A nanobody against a DUF3806 domain-containing protein

The target is a DUF3806 domain-containing protein from Alteromonadaceae, or possibly one domain of it: MQQHELEQLMADSAKDAVETSKDMFDVTLDFSPDSIEMVDNLLLAFVDRFKDQALEDNAVFTLCNIYGAYIGEVMKSIIGGQWRYDDSDKAAPFVVLDVGLYSYAFAGICYERLVNDSQVSVKAYFDQALANNTQ

The starting nanobody is: QVQLVESGGGLVQAGGSLRLSCTASGRTSSISAIAWFRQAPGKEREFLATVNWRNGDTYYMDSVKGRFTISRDKGKNTVYLQMDSLKPEDTAVYYCTAPNIFLPNKRYWGQGTQVTVSS

Modelled complex:
């Protein structure tokens, strides 16, 4: 994937998170650092709203992909970084945000919160990422 | 965001051929690769072949190299698996898959299509 295609994909995915948040819960995400706590709450709201109808894998993937992109775009706007497409394994390429010495897959934290452990906090992970890169 | 639908499965005699199709829909701009897996009764899912969605480069497992050919038609959002010289041990459900590039180790899966090779 060319770098400009990757940048466009991530920007579009982040905008999908904004639209979904507004459409589903009337929550306005503004790409501010303060909005990351709202993402934490939105992920739980999705779990609560659909608990009688277990979220399907594609719905979980959609939420993780769009909110992971959103969190990454917010991080990038504050402290920089570069989206990287890693295809070292041809069968399983992936995307990370490279910031200094660290690489972040924010969609994975969203997945943990949605699927495995609702006590996993996106906000806490985001704040740790900021702390790692601002000292 | 990505939906994958397989077709083209069926019953075929040993030595015969089948062509499977996989049609992708949804956010196809996020597709990096399409792969075929299969699962025989009582066995684990087995990776067979993959095609790079953007440049068409292919990669095959040795077990199917020379008999199976993966190809894509990007204009139709479709990937094909041409299966030649079929053997009874090729009997399985065949799945079209794509990696979720946002979530390492996660894949989108189709519902599968049955291929049965009679002896």
């Amino acid at each position: 994937m060319q770098q400009h295609e990757l940048e466009q994909l991530m920007a579009d995915s982040a905008k999908d998170a904004v639209e979904t948040s507004k459409d589903m819960f009337d929550v306005t995400l503004d790409f501010s650092p303060d909005s990351i706590e709202m993402v934490d709450n939105l992920l739980l709201a999705f779990v609560d709203r659909f608990k009688d109808q277990a979220l399907e894998d594609n719905a979980v993937f959609t939420l993780c992909n769009i909110y992971g992109a959103y969190i990454g775009e917010v991080m990038k706007s504050i402290i920089g970084g570069q989206w990287r497409y890693d295809d070292s394994d041809k069968a399983a390429p992936f995307v990370v945000l490279d910031v200094g010495l660290y690489s972040y897959a924010f969609a994975g934290i969203c997945y943990e919160r949605l699927v495995n452990d609702s006590q996993v906090s996106v906000k806490a992970y985001f704040d740790q990422a900021l702390a790692n890169n601002t000292q | 965001q990505v939906q994958l639908v397989e077709s083209g499965g069926g019953l075929v005699q040993a030595g015969g051929s089948l062509r499977l199709s996989c049609t992708a829909s949804g956010r196809t701009s996020s597709i990096s690769a399409i792969a075929w897996f299969r699962q025989a009764p009582g066995k684990e899912r087995e990776f067979l072949a993959t095609v790079n969605w953007r440049n068409g480069d292919t990669y095959y497992m040795d077990s199917v190299k020379g008999r199976f050919t993966i190809s894509r038609d990007k204009g139709k959002n479709t990937v094909y698996l041409q299966m030649d010289s079929l053997k009874p041990e090729d009997t399985a459900v065949y799945y079209c898959t794509a990696p979720n590039i946002f979530l390492p180790n996660k894949r989108y899966w189709g519902q599968g299509t049955q291929v049965t090779v009679s002896s």

The site combines a helical surface, including target Leu9, Met10, Phe61, Asn65 and Tyr111, with strands and a loop running from target Tyr85 to Val95. The nanobody meets it mainly through CDR3, its third binding loop, with CDR1 and CDR2 alongside. All structures, and all judgements of whether a swap strengthens, weakens or maintains binding, come from computation rather than measurement. Each round modifies the best design so far, called the parent.

Round 1 makes R54W + I101L. In CDR2, Arg54 touches target Met1 and forms a salt bridge with Glu5. In CDR3, Ile101 lies against target Tyr85, Pro93, Phe94 and Val95, bonding backbone to backbone with Val95. The pair is predicted to be harmless, and the parent stays. Trp54 keeps the Met1 contact without the salt bridge, while Leu101 reproduces the isoleucine's contacts, as suits an isomer of similar bulk.

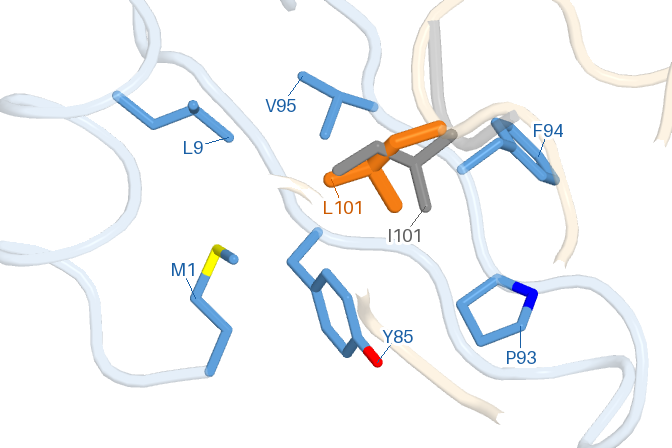
I101L beside target Tyr85, Pro93, Phe94 and Val95, with the old side chain gray, the new one orange and target residues blue. Each close-up shows one of several predicted models, with close polar atoms joined by dashes; some don't hold up in repeat predictions, and the text doesn't count them.

Round 2 tries I101W, replacing the same isoleucine beside target Phe94 and Val95. The variant is a much poorer predicted binder. It cannot be placed reliably on the target, so its contacts are unknown. The indole may be too large to let the two backbones pair.

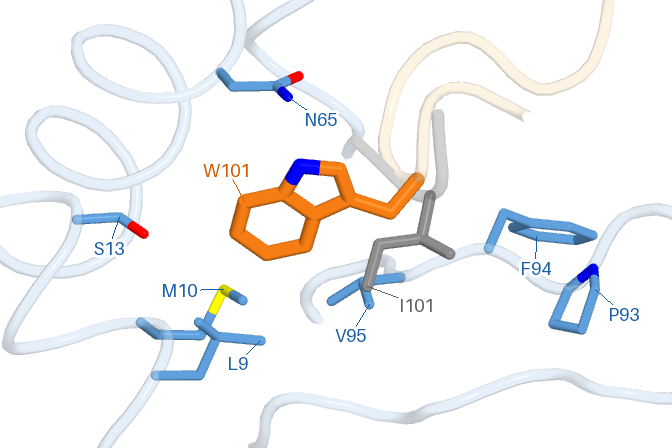
I101W with target Asn65, Pro93, Phe94 and Val95.

Round 3 makes F102K in CDR3, where Phe102 rests on target Leu9, Met10, Ser13 and Asn65. The modelled interaction gets far weaker, and no dependable arrangement emerges. Burying a charge in this partly hydrophobic spot would probably be costly, as would losing the ring.

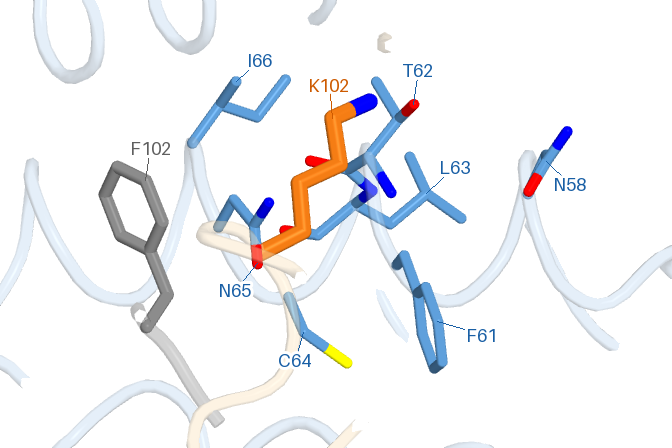
F102K overlaid on the parent's pose, with target Phe61, Thr62, Asn65 and Ile66.

Round 4 combines F102L + L103M. Phe102 sits by target Leu9 and Met10, and its CDR3 neighbour Leu103 lies among target Phe61, Cys64, Ala107 and Tyr111. The pair is predicted to be very harmful and leaves the binding geometry uncertain. Both replacements are hydrophobic, which suggests that shape matters too, although either swap could be responsible.

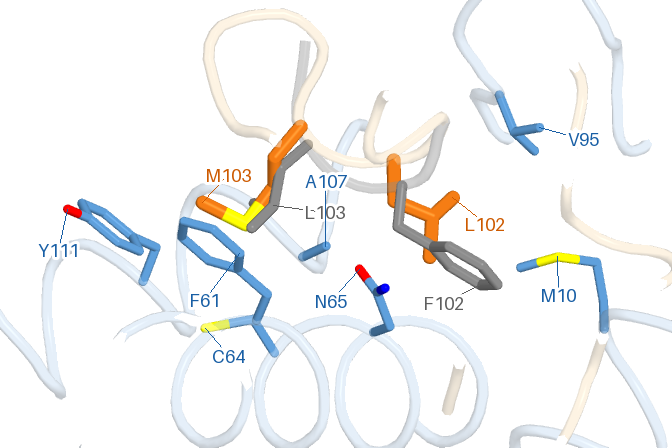
F102L + L103M with target Met10, Phe61, Cys64 and Tyr111.

Round 5 makes S32G + I101L. Ser32 of CDR1 touches target Tyr85, as does Ile101 from its place along the Val95 strand. The variant is predicted to bind much more tightly and becomes the parent. Gly32 only grazes target Tyr85 and Pro93, and Leu101 keeps the backbone bond but loses Phe94. Binder Ala33, Phe47 and Thr50 now reach target Pro93, Ala91 and Lys90, respectively. Removing the serine side chain may let the nanobody settle against this loop, though neither swap is tested alone.

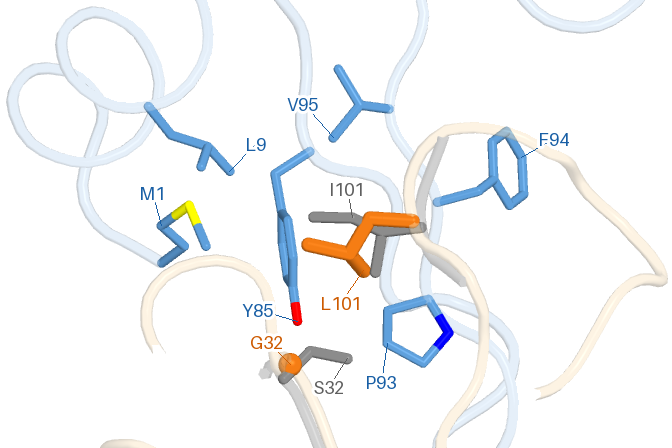
S32G + I101L with target Tyr85, Pro93, Phe94 and Val95.

Round 6 tries L103N, at the leucine surrounded by target Phe61, Cys64, Ala107 and Tyr111. The result is a far poorer predicted binder, with no trustworthy placement. Asparagine is roughly leucine's shape, so the likely problem is an amide giving up water for largely nonpolar surroundings.

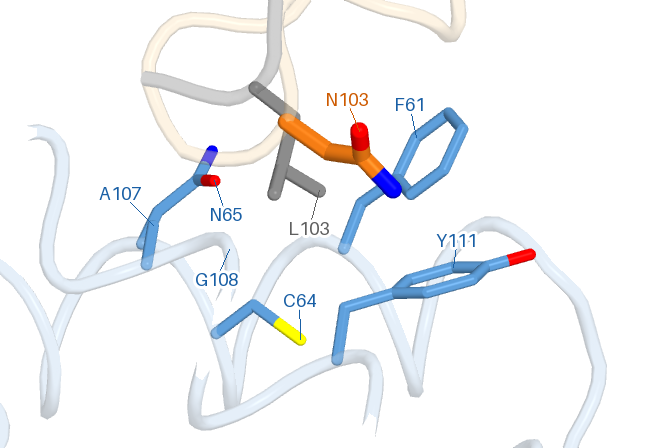
L103N overlaid on the parent's pose, with target Phe61, Cys64, Ala107 and Tyr111.

Round 7 makes S29L + Y108N. Ser29 of CDR1 brushes target Met1 and Leu9, while Tyr108 of CDR3 lies on target Phe61 and hydrogen-bonds to Asn65. The modelled interaction gets much weaker. Leu29 finds no lasting partner, and Asn108 retains only Phe61. Other contacts rearrange, with binder Ala33 leaving target Pro93. Loss of the tyrosine is a plausible cause, but the CDR1 swap may contribute.

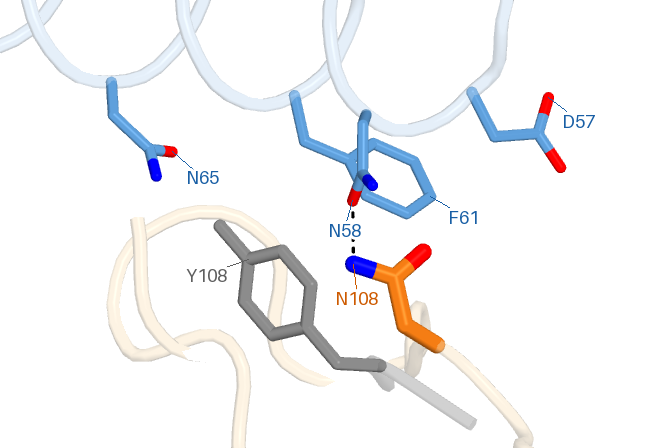
Y108N with target Asn58, Phe61 and Asn65.

Round 8 pairs L103M + Y108A, changing two CDR3 residues that both touch target Phe61. The variant is predicted to bind far more weakly, and its position on the target is unresolved. A flexible chain and a methyl group may cover Phe61 poorly compared with a branched chain and a ring.

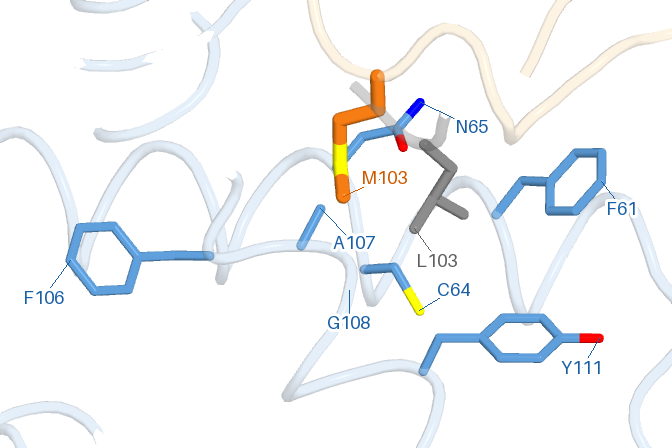
L103M overlaid on the parent's pose, with target Phe61, Cys64, Ala107 and Tyr111.

Round 9 makes S30F + N52D. Ser30 of CDR1 touches target Leu9, and Asn52 of CDR2 has no consistent partner. The pair is predicted to be helpful and is carried forward. Phe30 lies on target Thr62 and Asn65, while Asp52 hydrogen-bonds to target Tyr85, despite the nearby negative charge of Asp87. Binder Leu101 trades target Pro93 for Phe94. The gain could come from the added aromatic surface, the hydrogen bond or both.

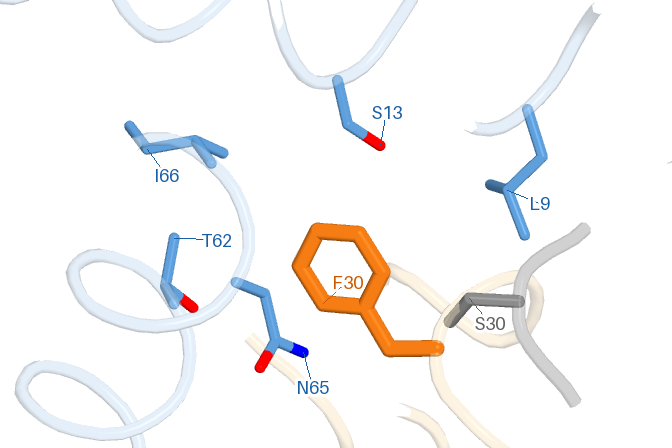
S30F with target Leu9, Ser13, Thr62 and Asn65.

Round 10 tries A33F + F102S. Ala33 of CDR1 contacts target Pro93, and Phe102 contacts target Leu9, Met10 and Asn65. This is a much poorer predicted binder. The nanobody shifts, with Phe33 meeting target Lys90 and Ala91 and forming a backbone bond to Lys90. Ser102 hydrogen-bonds to target Asn65 but misses Leu9 and Met10. The new bonds apparently cannot make up for the lost packing or the displacement.

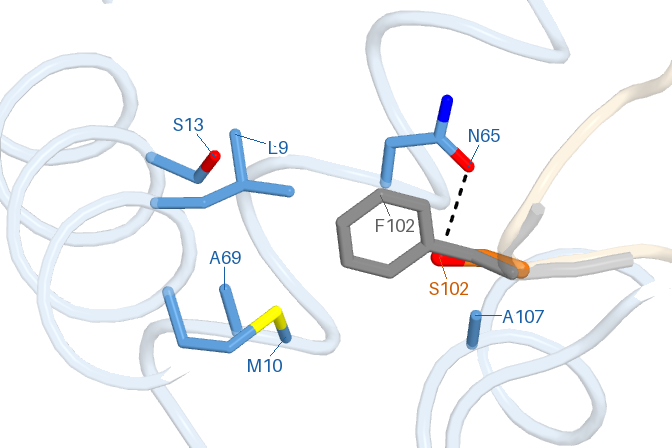
F102S with target Leu9, Met10, Ser13 and Asn65.

Round 11 makes R54L, removing the arginine that touches target Met1 and pairs with Glu5. The modelled interaction is essentially unchanged, so the parent is retained. Leu54 still touches Met1, which suggests that the salt bridge adds little, as is common for ion pairs exposed to water.

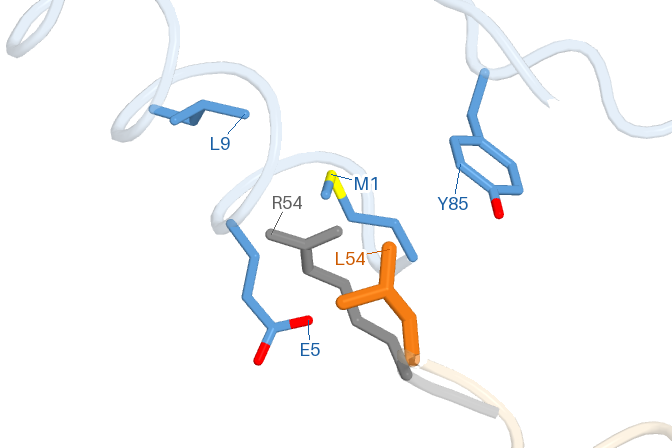
R54L with target Met1, Glu5, Leu9 and Tyr85.

Round 12 combines F102M + Y108F. Phe102 rests on target Leu9, Met10 and Asn65, and in this parent Tyr108 lies against target Asn58 and Phe61. The swaps are predicted to be strongly harmful. Phe108 keeps both partners, while Met102 leaves target Leu9 and extends to Gly68, Ala69, Trp83 and Ala107. These wider contacts do not explain the loss. A rigid ring may fit better at 102, though the missing hydroxyl at 108 could also matter.

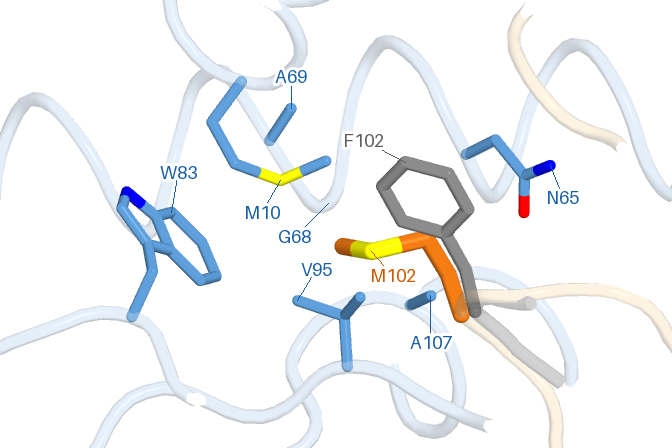
F102M with target Met10, Asn65, Gly68, Ala69 and Trp83.

Round 13 makes K106I + Y108M in CDR3. Lys106 lies along target Phe61 and Tyr111 and hydrogen-bonds to the latter, while Tyr108 covers target Asn58 and Phe61. The variant is predicted to bind much more weakly. Ile106 keeps the packing but cannot supply the bond, Met108 loses Asn58, and the salt bridge of binder Arg54 disappears. The lost amine and the lost ring are both possible causes.

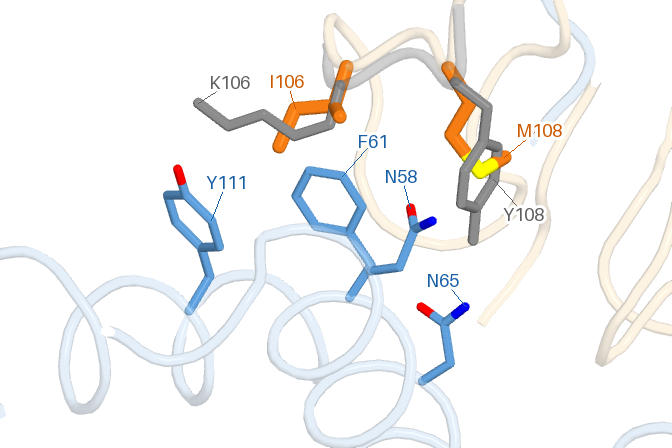
K106I + Y108M with target Asn58, Phe61, Asn65 and Tyr111.

Round 14 tries R54W alone, again replacing the arginine beside target Met1 and Glu5. The modelled interaction gets stronger, and this variant becomes the parent. Trp54 spans target Met1, Glu5 and Tyr85, probably covering surface that leucine cannot. In round 1 the same tryptophan touches only Met1, so its benefit may depend on the swaps adopted since.

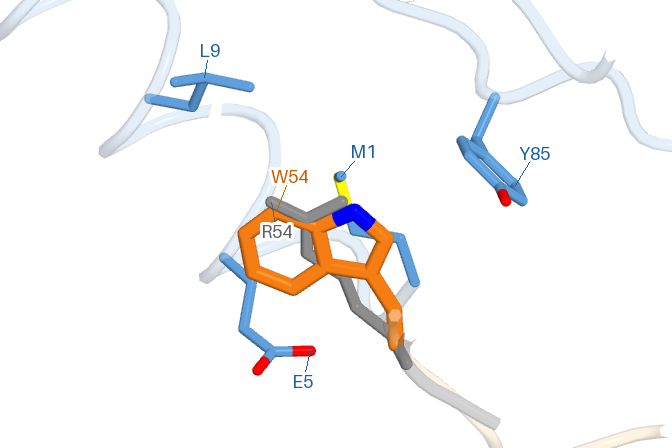
R54W with target Met1, Glu5, Leu9 and Tyr85.

Round 15 makes P99V + P104I. These CDR3 prolines touch target Ala92 and Phe94, respectively. The pair is predicted to be harmless but is not adopted. Val99 and Ile104 keep the same partners, although some contacts elsewhere lapse, including a backbone hydrogen bond from binder Gly32 to target Tyr85. The loop does not appear to need proline's rigidity here.

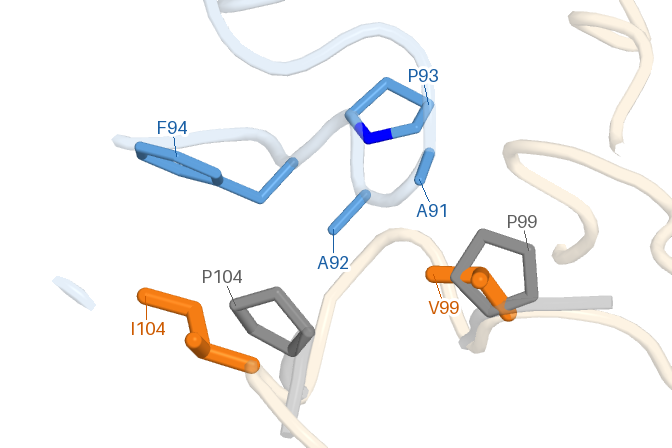
P99V + P104I with target Ala91, Ala92, Pro93 and Phe94.

Round 16 tries F30Y + N105D. Phe30 rests on target Thr62 and Asn65, while Asn105 of CDR3 makes no persistent contact. Predicted binding is about the same, and the parent stays. Tyr30 touches target Leu9, Ser13, Asn65 and Ile66 and hydrogen-bonds to Ser13. Asp105 remains unengaged, and binder Lys106 loses its bond to target Tyr111, so gains and losses may cancel.

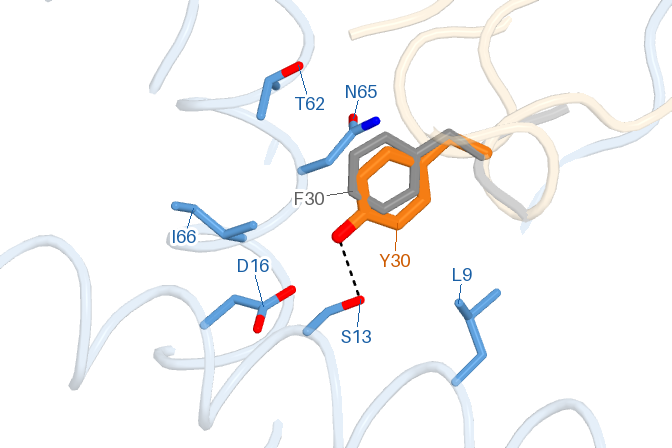
F30Y with target Leu9, Ser13, Thr62, Asn65 and Ile66.

The best design overall comes from round 14 and carries S30F + S32G + N52D + R54W + I101L. It is a far better predicted binder than the starting nanobody, and its interface is modelled with confidence. Its sequence is: QVQLVESGGGLVQAGGSLRLSCTASGRTSFIGAIAWFRQAPGKEREFLATVDWWNGDTYYMDSVKGRFTISRDKGKNTVYLQMDSLKPEDTAVYYCTAPNLFLPNKRYWGQGTQVTVSS

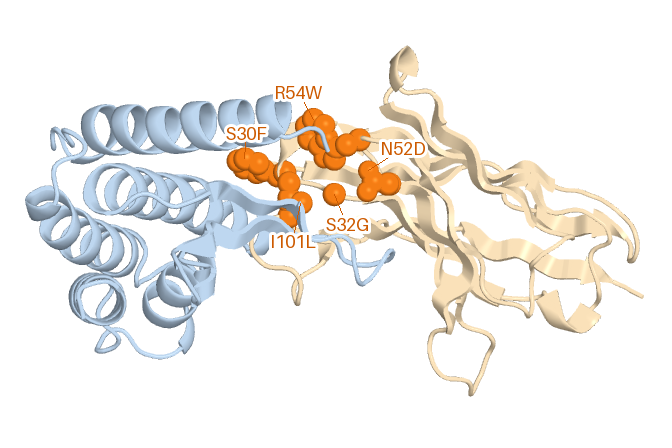
The final complex, with the target pale blue, the binder pale orange and side chains that differ from the start as orange spheres.

The predictions favor a binder anchored by CDR3. They support leucine or isoleucine at 101, its backbone paired with target Val95, then phenylalanine at 102 against target Leu9, Met10 and Asn65, and leucine at 103 between target Phe61 and Tyr111. Binder Lys106 and Tyr108 complete the cover of Phe61 and are best retained, although the evidence for both comes from paired swaps.

Around this core, the predictions favor an aromatic ring at binder position 30 near target Asn65, and Gly32, Asp52 and Trp54 around target Tyr85. Of these, only the tryptophan's contribution is isolated. Binder positions 99 and 104 tolerate branched hydrophobic side chains, and the salt bridge at 54 appears dispensable. The changes to avoid are a bulky ring at 101, a charge at 102 and a polar side chain at 103. Even hydrophobic substitutes at 102, 103 and 108 call for caution, since every combination containing one is predicted to bind much more weakly.